Interviewer: A tryptophan sits on a loop of our target, a DUF4384 domain-containing protein, facing a 90-residue minibinder.

The target is: MLVSGPLPAQHGATTAQANLDQLVQQAHTIVHGYVVSAVMEPHPQFSNLQTVVVTIKVERALKGSAGTTLVFRQFVWDARDVPTLAGYRKSEELLLFLGPVSEYGLTSPVGLEQGRFRILRDAKGNRTAINGRANLGLFDQLPSAIAARGLAPSPEAAALLTQPRGPLPLTALEDLIQTLAGGQK

The starting binder is: SNKERLASLEQLLKDIIDELKEMGTEDSEKQARRLEKIKRLVKEVVDDPNMTEAERKSYFKIFREILEEFFNQDPKFPEEFKEAILEEVQ

In silico complex, binder last:
């Protein structure tokens, strides 16, 4: 396992920069949980397609339905990501923005490394979240999007919008995500 | 035949990859590298002598799905090339 940034990304993958609202809207399912296992398997119907099957113990579902366990299958674009299980590590705590499950049972994080947040503890022991781009651009044009939709985030969630890039307080981030997903108070 | 459809898709992907490399921007180079991976998978199916026409038909459907996801994740992909690929996988 070699570190090349805040989170391992799939080799050669590139995607357009997305802000948090775009990630929330594009996600079918948003879950906070722990990796129970990650296993490389050929796709059951398409033997030359490498996939990783990830099992998550779900702590909290922020969008969509999830039981206590979520299993998903992700296409692995680059053979170099096979030995690293596309960056999924047993016991890692994650916040995942997953796209819709396709006809052939495939999904992936929205925006790849952007829709996959590692949850870590800061020096005071508080949980923070950082995606594979160190949260770069996560709040670009987000105040405008919030205003255009007439949303009213909590004061803690609103305070995130002025923070420098880097790890974000987990609870405030999840509150903001729920505001963007539902528009519910 | 489905082999011919897949070979046509492979050739279209090669042509578009070459054009993206010629454009020479940071974005177009990354787009070319991602498409190259898909093209290699298509080539494997085209070149497999043991694959049936029914199996090739199923692969064609999954490649359509993979390419649709590719475009959903890259809204800046050149629309002209996207339209050509999506028409080919119809």
């Amino acid at each position: 396992m070699l570190v090349s940034g805040p989170l391992p990304a799939q080799h050669g993958a590139t995607t357009a920069q997305a802000n948090l609202d775009q990630l929330v809207q594009q996600a079918h399912t948003i879950v906070h949980g722990y990796v129970v296992s990650a296993v490389m398997e050929p796709h059951p119907q398409f033997s030359n397609l490498q996939t990783v099957v990830v099992t998550i113990k779900v702590e909290r579902a922020l969008k969509g339905s999830a039981g206590t366990t979520l299993v998903f299958r992700q296409f692995v674009w680059d053979a170099r990501d096979v030995p690293t299980l596309a960056g999924y590590r047993k016991s890692e705590e994650l916040l995942l923005f997953l796209g819709p499950v396709s006809e052939y049972g495939l999904t992936s994080p929205v925006g790849l490394e952007q829709g996959r947040f590692r949850i870590l503890r800061d020096a005071k022991g508080n949980r923070t979240a950082i995606n594979g781009r160190a949260n770069l651009g996560l709040f670009d044009q987000l105040p405008s999007a919030i205003a255009a939709r007439g949303l009213a985030p909590s004061p803690e969630a609103a305070a995130l919008l002025t923070q420098p890039r880097g790890p974000l307080p987990l609870t405030a981030l999840e509150d903001l995500i729920q505001t963007l997903a539902g528009g519910q108070k | 035949s489905n082999k011919e459809r897949l070979a046509s898709l492979e050739q279209l992907l090669k042509d578009i990859i070459d054009e993206l490399k010629e454009m020479g921007t940071e974005d177009s180079e990354k787009q070319a590298r991602r498409l190259e991976k898909i093209k290699r998978l298509v080539k494997e199916v085209v070149d497999d002598p043991n694959m049936t026409e029914a199996e090739r038909k199923s692969y064609f459907k999954i490649f359509r799905e993979i390419l649709e996801e590719f475009f959903n994740q890259d809204p800046k992909f050149p629309e002209e090339f996207k339209e050509a690929i999506l028409e080919e996988v119809q």

What are your answers based on?

Designer: Every structure and outcome here is computed, and none rests on a binding measurement. Each candidate is compared with the working design, the best so far.

Interviewer: On binder helix 3, I62 touches target F46, L49 and Y104, while I66 touches target L49, F75 and W77. How would I62W/I66F fare?

Designer: Far worse, in the prediction, with no reliable bound arrangement. Two larger rings may crowd the interface, though neither can be blamed alone.

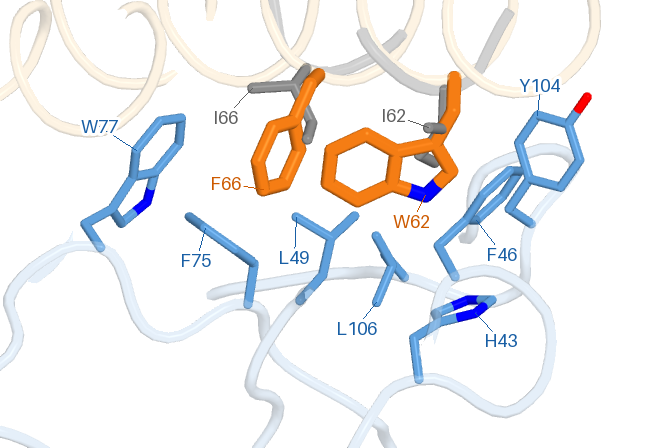
I62W/I66F near target F46, L49, F75 and W77, with old side chains gray, new ones orange and target residues blue. Dashes in these pictures mark polar contacts in a single prediction; the text follows the consensus of the predictions, so the two can differ.

Interviewer: E44, on binder helix 2, hydrogen-bonds to target N48. Does E44->T send binding up, down or nowhere?

Designer: Predicted binding goes sharply down, and the binder's placement becomes uncertain. Threonine is probably too short to keep that bond.

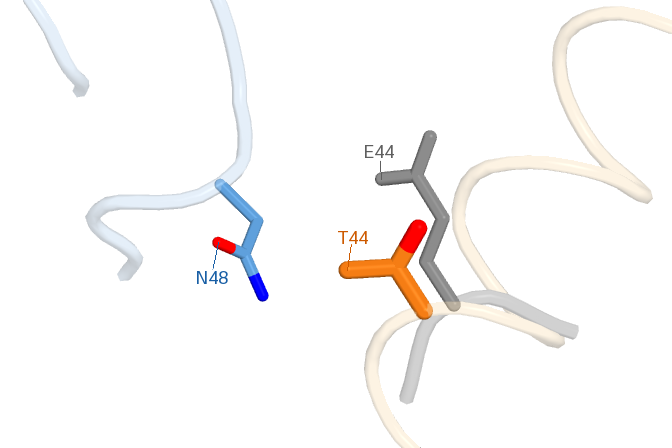
E44->T beside target N48.

Interviewer: F70, on binder helix 3, rests against that target tryptophan, W77. Would F70->W tighten or loosen the grip?

Designer: It is predicted to tighten it greatly, and this becomes the working design. The larger ring still meets W77, perhaps covering it better. The binder shifts, losing some contacts but bringing its R34 onto target W77 and its K37 into a hydrogen bond with target Q50.

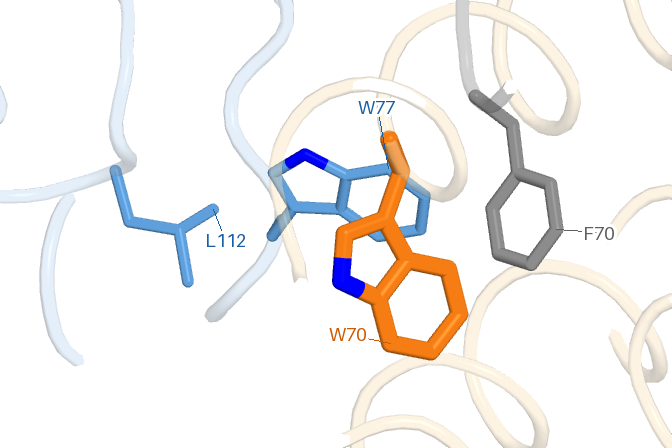
F70->W with target W77 and L112.

Interviewer: Binder S58, on helix 3, touches target F46. Would S58->W bind better or worse?

Designer: Much worse, as modelled, with no dependable docking. There may be no room for so large a ring.

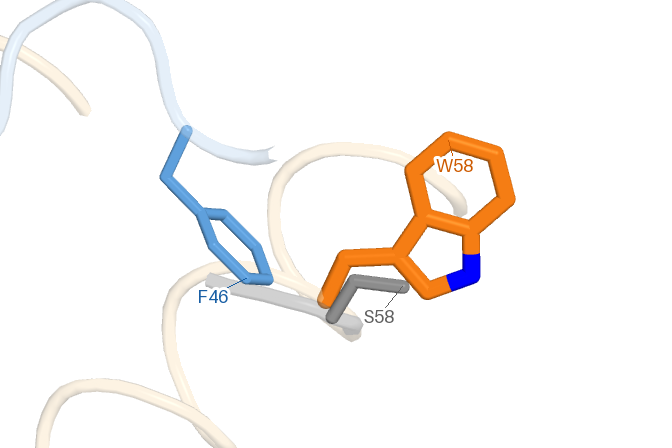
S58->W beside target F46.

Interviewer: P75, in a binder loop, lies against target A16. Is binding gained or reduced with P75->Q?

Designer: Predicted binding is greatly reduced. Glutamine still touches A16, but the binder moves and its K37 loses target Q50 and F75. Proline's rigidity may hold the loop in shape.

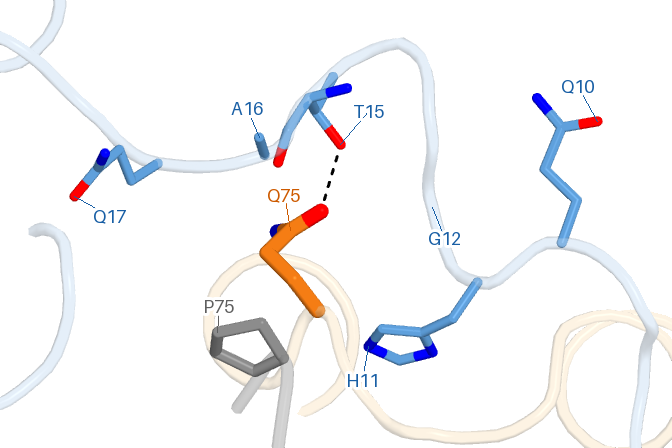
P75->Q near target T15, A16 and Q17.

Interviewer: On binder helix 3, I62 meets target F46, L49 and Y104, and E65 hydrogen-bonds to target S102. How would I62L/E65Y fare?

Designer: Likely worse than the working design. Leucine keeps the same partners and tyrosine lies against target S102, Y104 and L106, but the binder shifts, separating its K37 from target Q50 and its L41 from target L49. Those losses may outweigh the gains.

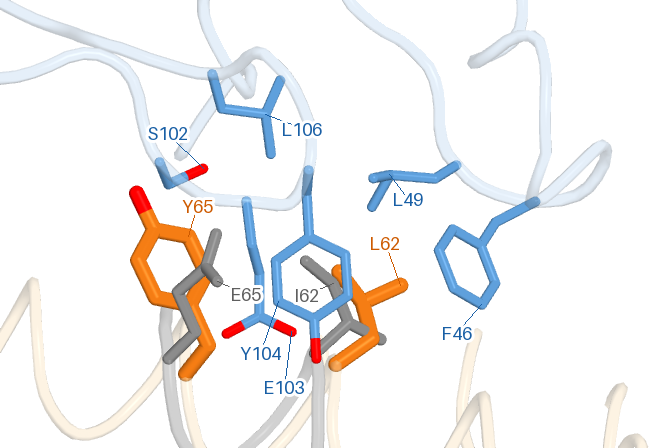
I62L/E65Y among target F46, L49, S102, Y104 and L106.

Interviewer: Binder K37, on helix 2, bonds to target Q50 and touches F75. Binder Q73, on helix 3, touches target V110 and L112. Up, down or flat for K37L/Q73K?

Designer: Far down, by prediction. In a shifted complex, leucine meets target F75 and W77, and the new lysine bonds to target S108. Losing the Q50 bond is a plausible cause, but the changes aren't separated.

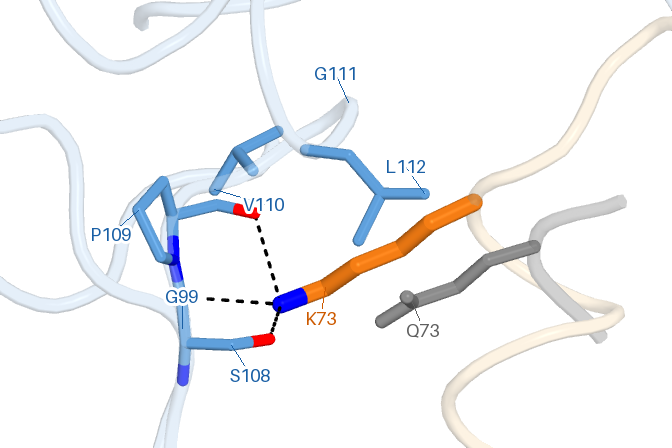
Q73->K near target S108, V110 and L112.

Interviewer: Binder I66 now contacts target F75, W77 and L106. Would I66->L tighten or loosen the hold?

Designer: Tighten it, the prediction says, so it is carried forward. Leucine keeps F75 and W77, while binder R33 gains a salt bridge to target D78 and contact with R80. Branching farther from the backbone may fit those rings better.

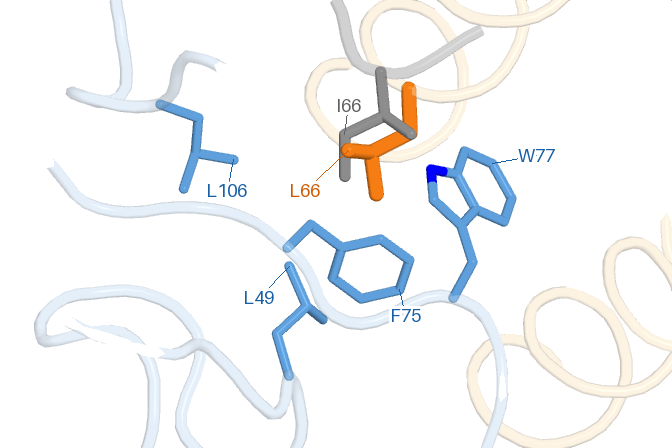
I66->L with target L49, F75, W77 and L106.

Interviewer: Binder R34, on helix 2, leans on target W77. Would R34->K bind better or worse?

Designer: Far worse, as computed. Lysine still touches W77, but the links from binder R33 to target D78 and binder K37 to target Q50 disappear. Arginine's flat end group may suit the ring in a way charge alone cannot.

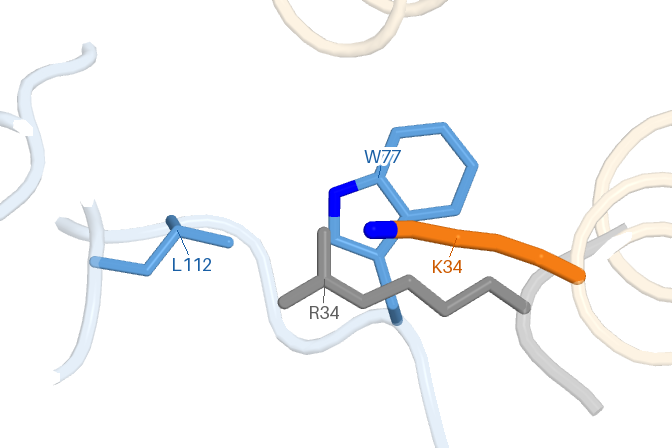
R34->K with target W77 and L112.

Interviewer: Binder R33, also on helix 2, pairs with target D78 and touches the like-charged R80. Is binding gained or reduced with R33->Y?

Designer: A large reduction is predicted. Tyrosine hydrogen-bonds to D78, but the salt bridge goes, as do several contacts of binder K37. The charge pair seems worth the nearby repulsion.

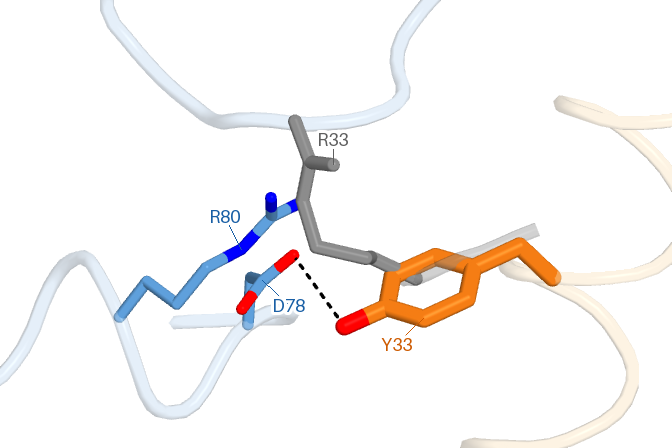
R33->Y beside target D78 and R80.

Interviewer: G24, in a binder loop, has no lasting target contact, while binder I62 sits against target F46, L49 and Y104. How would G24D/I62L fare?

Designer: Likely on par with the working design, which stays. Aspartate makes no lasting contact either, and leucine keeps isoleucine's partners. Binder E65 loses target S102 without evident cost.

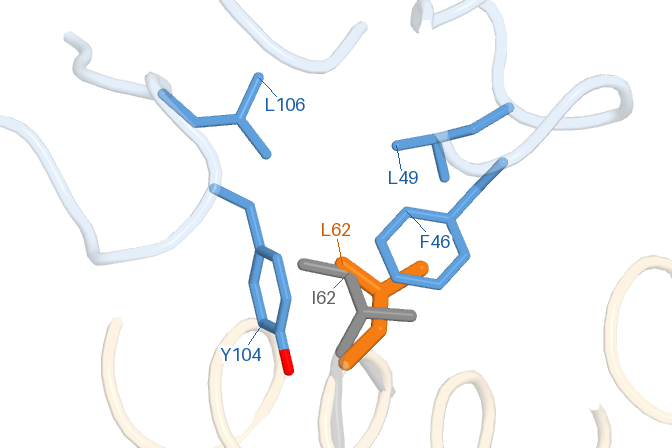
I62->L among target F46, L49, Y104 and L106.

Interviewer: Binder loop residue K76 lies near target R133, another positive charge. Up, down or flat with K76->T?

Designer: Flat, by prediction, so it isn't kept. Threonine has no stable contact, and the repulsion it removes was probably weak.

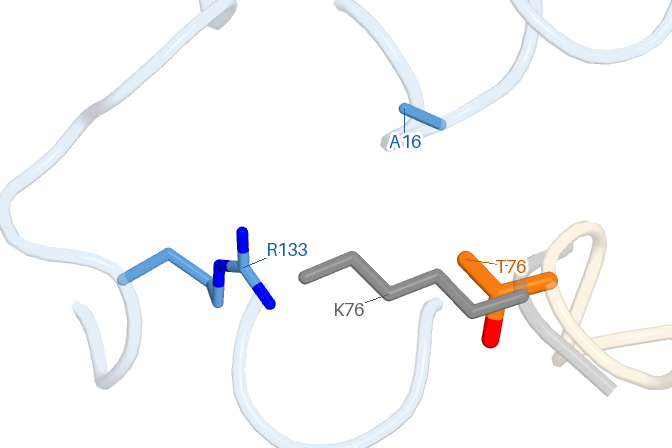
K76->T with target A16 and R133.

Interviewer: Binder K37 now touches target F75 and W77, and bonds to target Q50 and the V76 backbone. Would K37->R tighten or loosen the grip?

Designer: It is expected to loosen it. Arginine bonds to the V76 and W77 backbones and still touches W77, but gives up Q50 and F75. Lysine's compact tip apparently fits better.

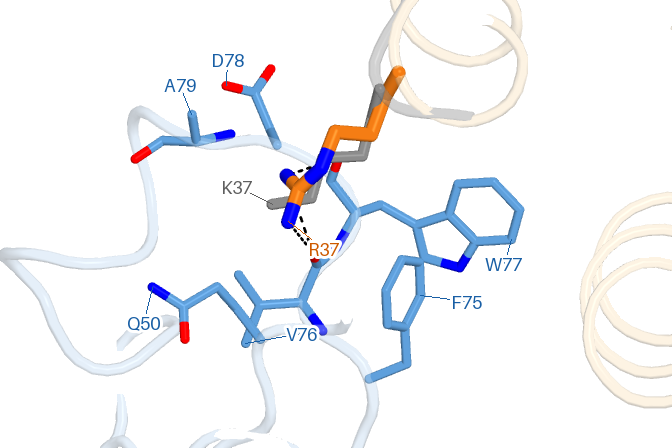
K37->R among target Q50, F75, V76 and W77.

Interviewer: Back to binder I62, against target F46, L49 and Y104. Would I62->V bind better or worse?

Designer: Neither; the prediction is about the same, and isoleucine stays. Valine reaches the same partners, so a slightly smaller hydrophobic group seems sufficient.

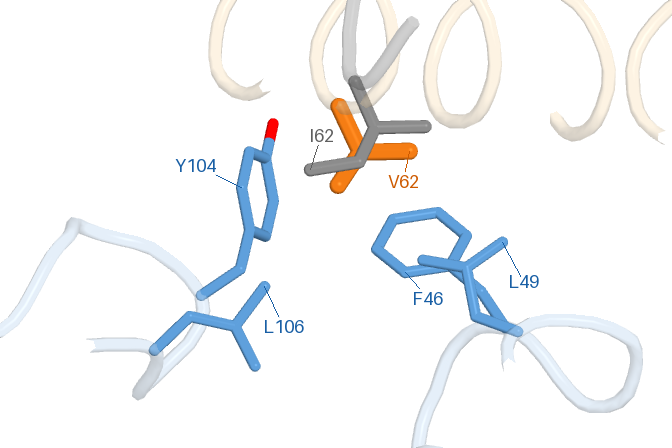
I62->V among target F46, L49, Y104 and L106.

Interviewer: Binder E65 bonds to target S102 and touches Y104. Binder Q73 touches target V110 and L112 and bonds to the G111 backbone. Is binding gained or reduced with E65Y/Q73N?

Designer: Gained, as modelled, and both changes join the working design. Asparagine keeps glutamine's contacts, while tyrosine spreads across target S102, Y104 and L106. That broader packing may help, but the same tyrosine appeared in a poorer candidate, and neither change earns the credit alone.

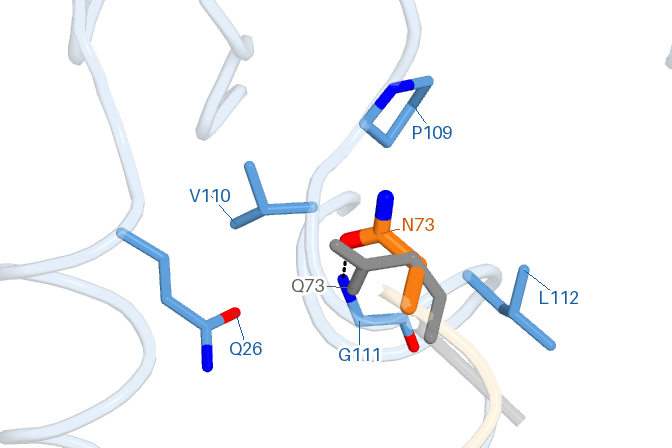
Q73->N near target V110, G111 and L112.

Interviewer: Binder R33 pairs with target D78, and binder E44 bonds to target N48. How would R33I/E44I fare?

Designer: Likely far worse. I33 only grazes target D78 and R80, I44 touches N48 without bonding, and helix 2 loses contact with target F75 as the binder shifts. The polar links probably help position that helix.

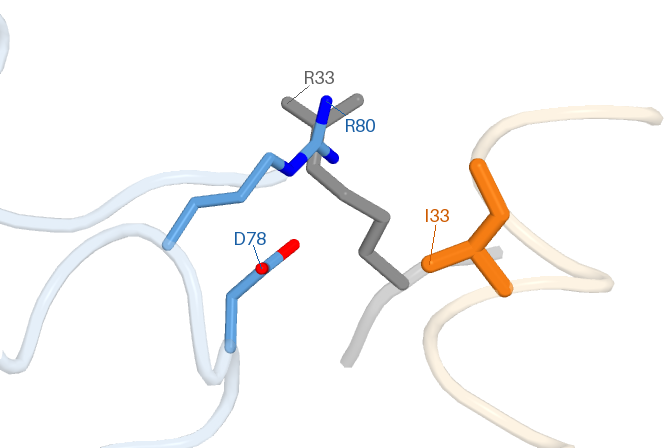
R33->I beside target D78 and R80.

Interviewer: Binder K76 is still near target R133. Up, down or flat for K76->G?

Designer: Predicted flat, so lysine remains. Glycine makes no persistent contact, again suggesting this side chain contributes little.

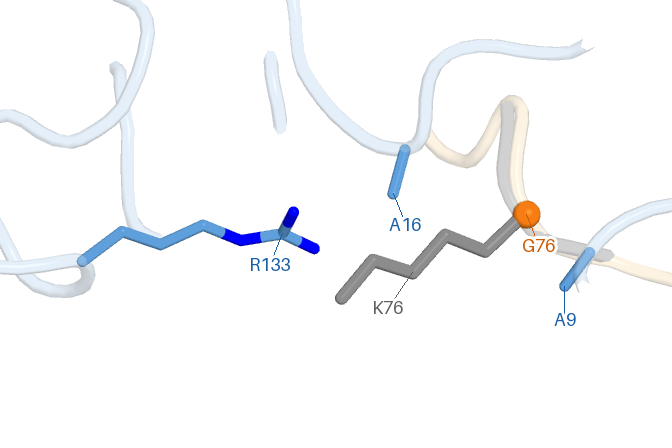
K76->G with target A9, A16 and R133.

Interviewer: Binder R34 still rests on target W77. Would R34->M tighten or loosen the hold?

Designer: Loosen it greatly, in the prediction. Methionine finds no stable partner, the binder moves, and its K37 loses the target V76 backbone. A long hydrophobic chain appears to be no substitute for arginine.

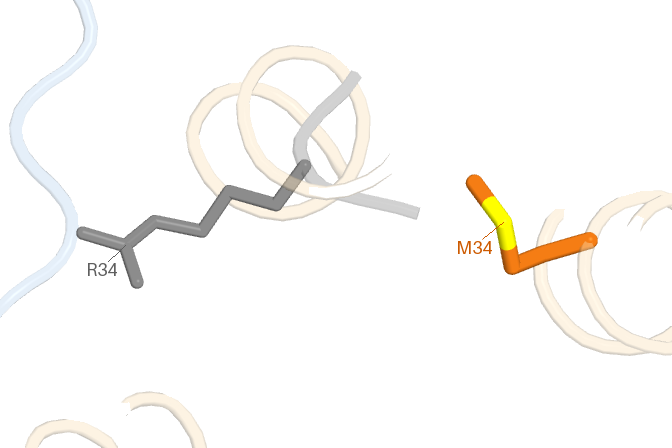
R34->M, with the old binder laid onto the new pose and no target residue near enough to draw.

Interviewer: Which candidate ranks highest overall?

Designer: The one carrying E65Y/I66L/F70W/Q73N, predicted to bind far better than the start, with a confidently modelled interface.

Its sequence is: SNKERLASLEQLLKDIIDELKEMGTEDSEKQARRLEKIKRLVKEVVDDPNMTEAERKSYFKIFRYLLEEWFNNDPKFPEEFKEAILEEVQ

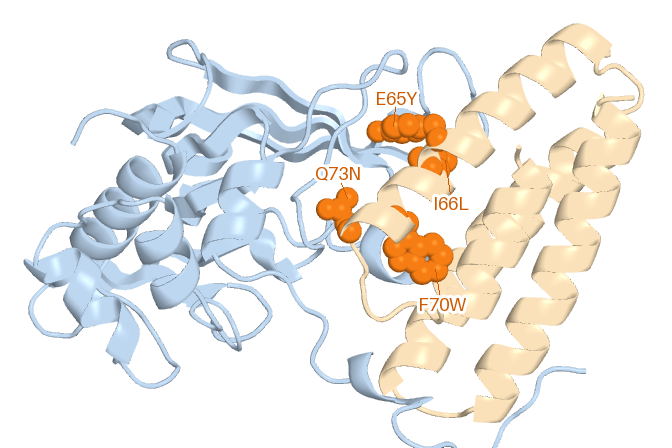
The final complex, with the target pale blue, the binder pale orange and side chains that differ from the start as orange spheres.

Interviewer: So what does this target want from a binder?

Designer: The predictions favor surrounding target W77 with binder tryptophan at 70, leucine at 66 and arginine at 34. They also favor specific polar links from helix 2: R33 to target D78, K37 to target Q50 and the V76 backbone, and E44 to target N48.

Binder position 62 suits a modest aliphatic side chain against target F46, L49 and Y104. Tyrosine at 65 and asparagine at 73 are favored as a pair, and proline at 75 is preferred to glutamine, while 76 is tolerant.

The predictions argue against tryptophan at 58, large rings at 62 and 66 together, and removing the polar links. Even exchanging lysine and arginine at 34 or 37 lowers predicted binding, so shape seems to matter there even when charge is preserved.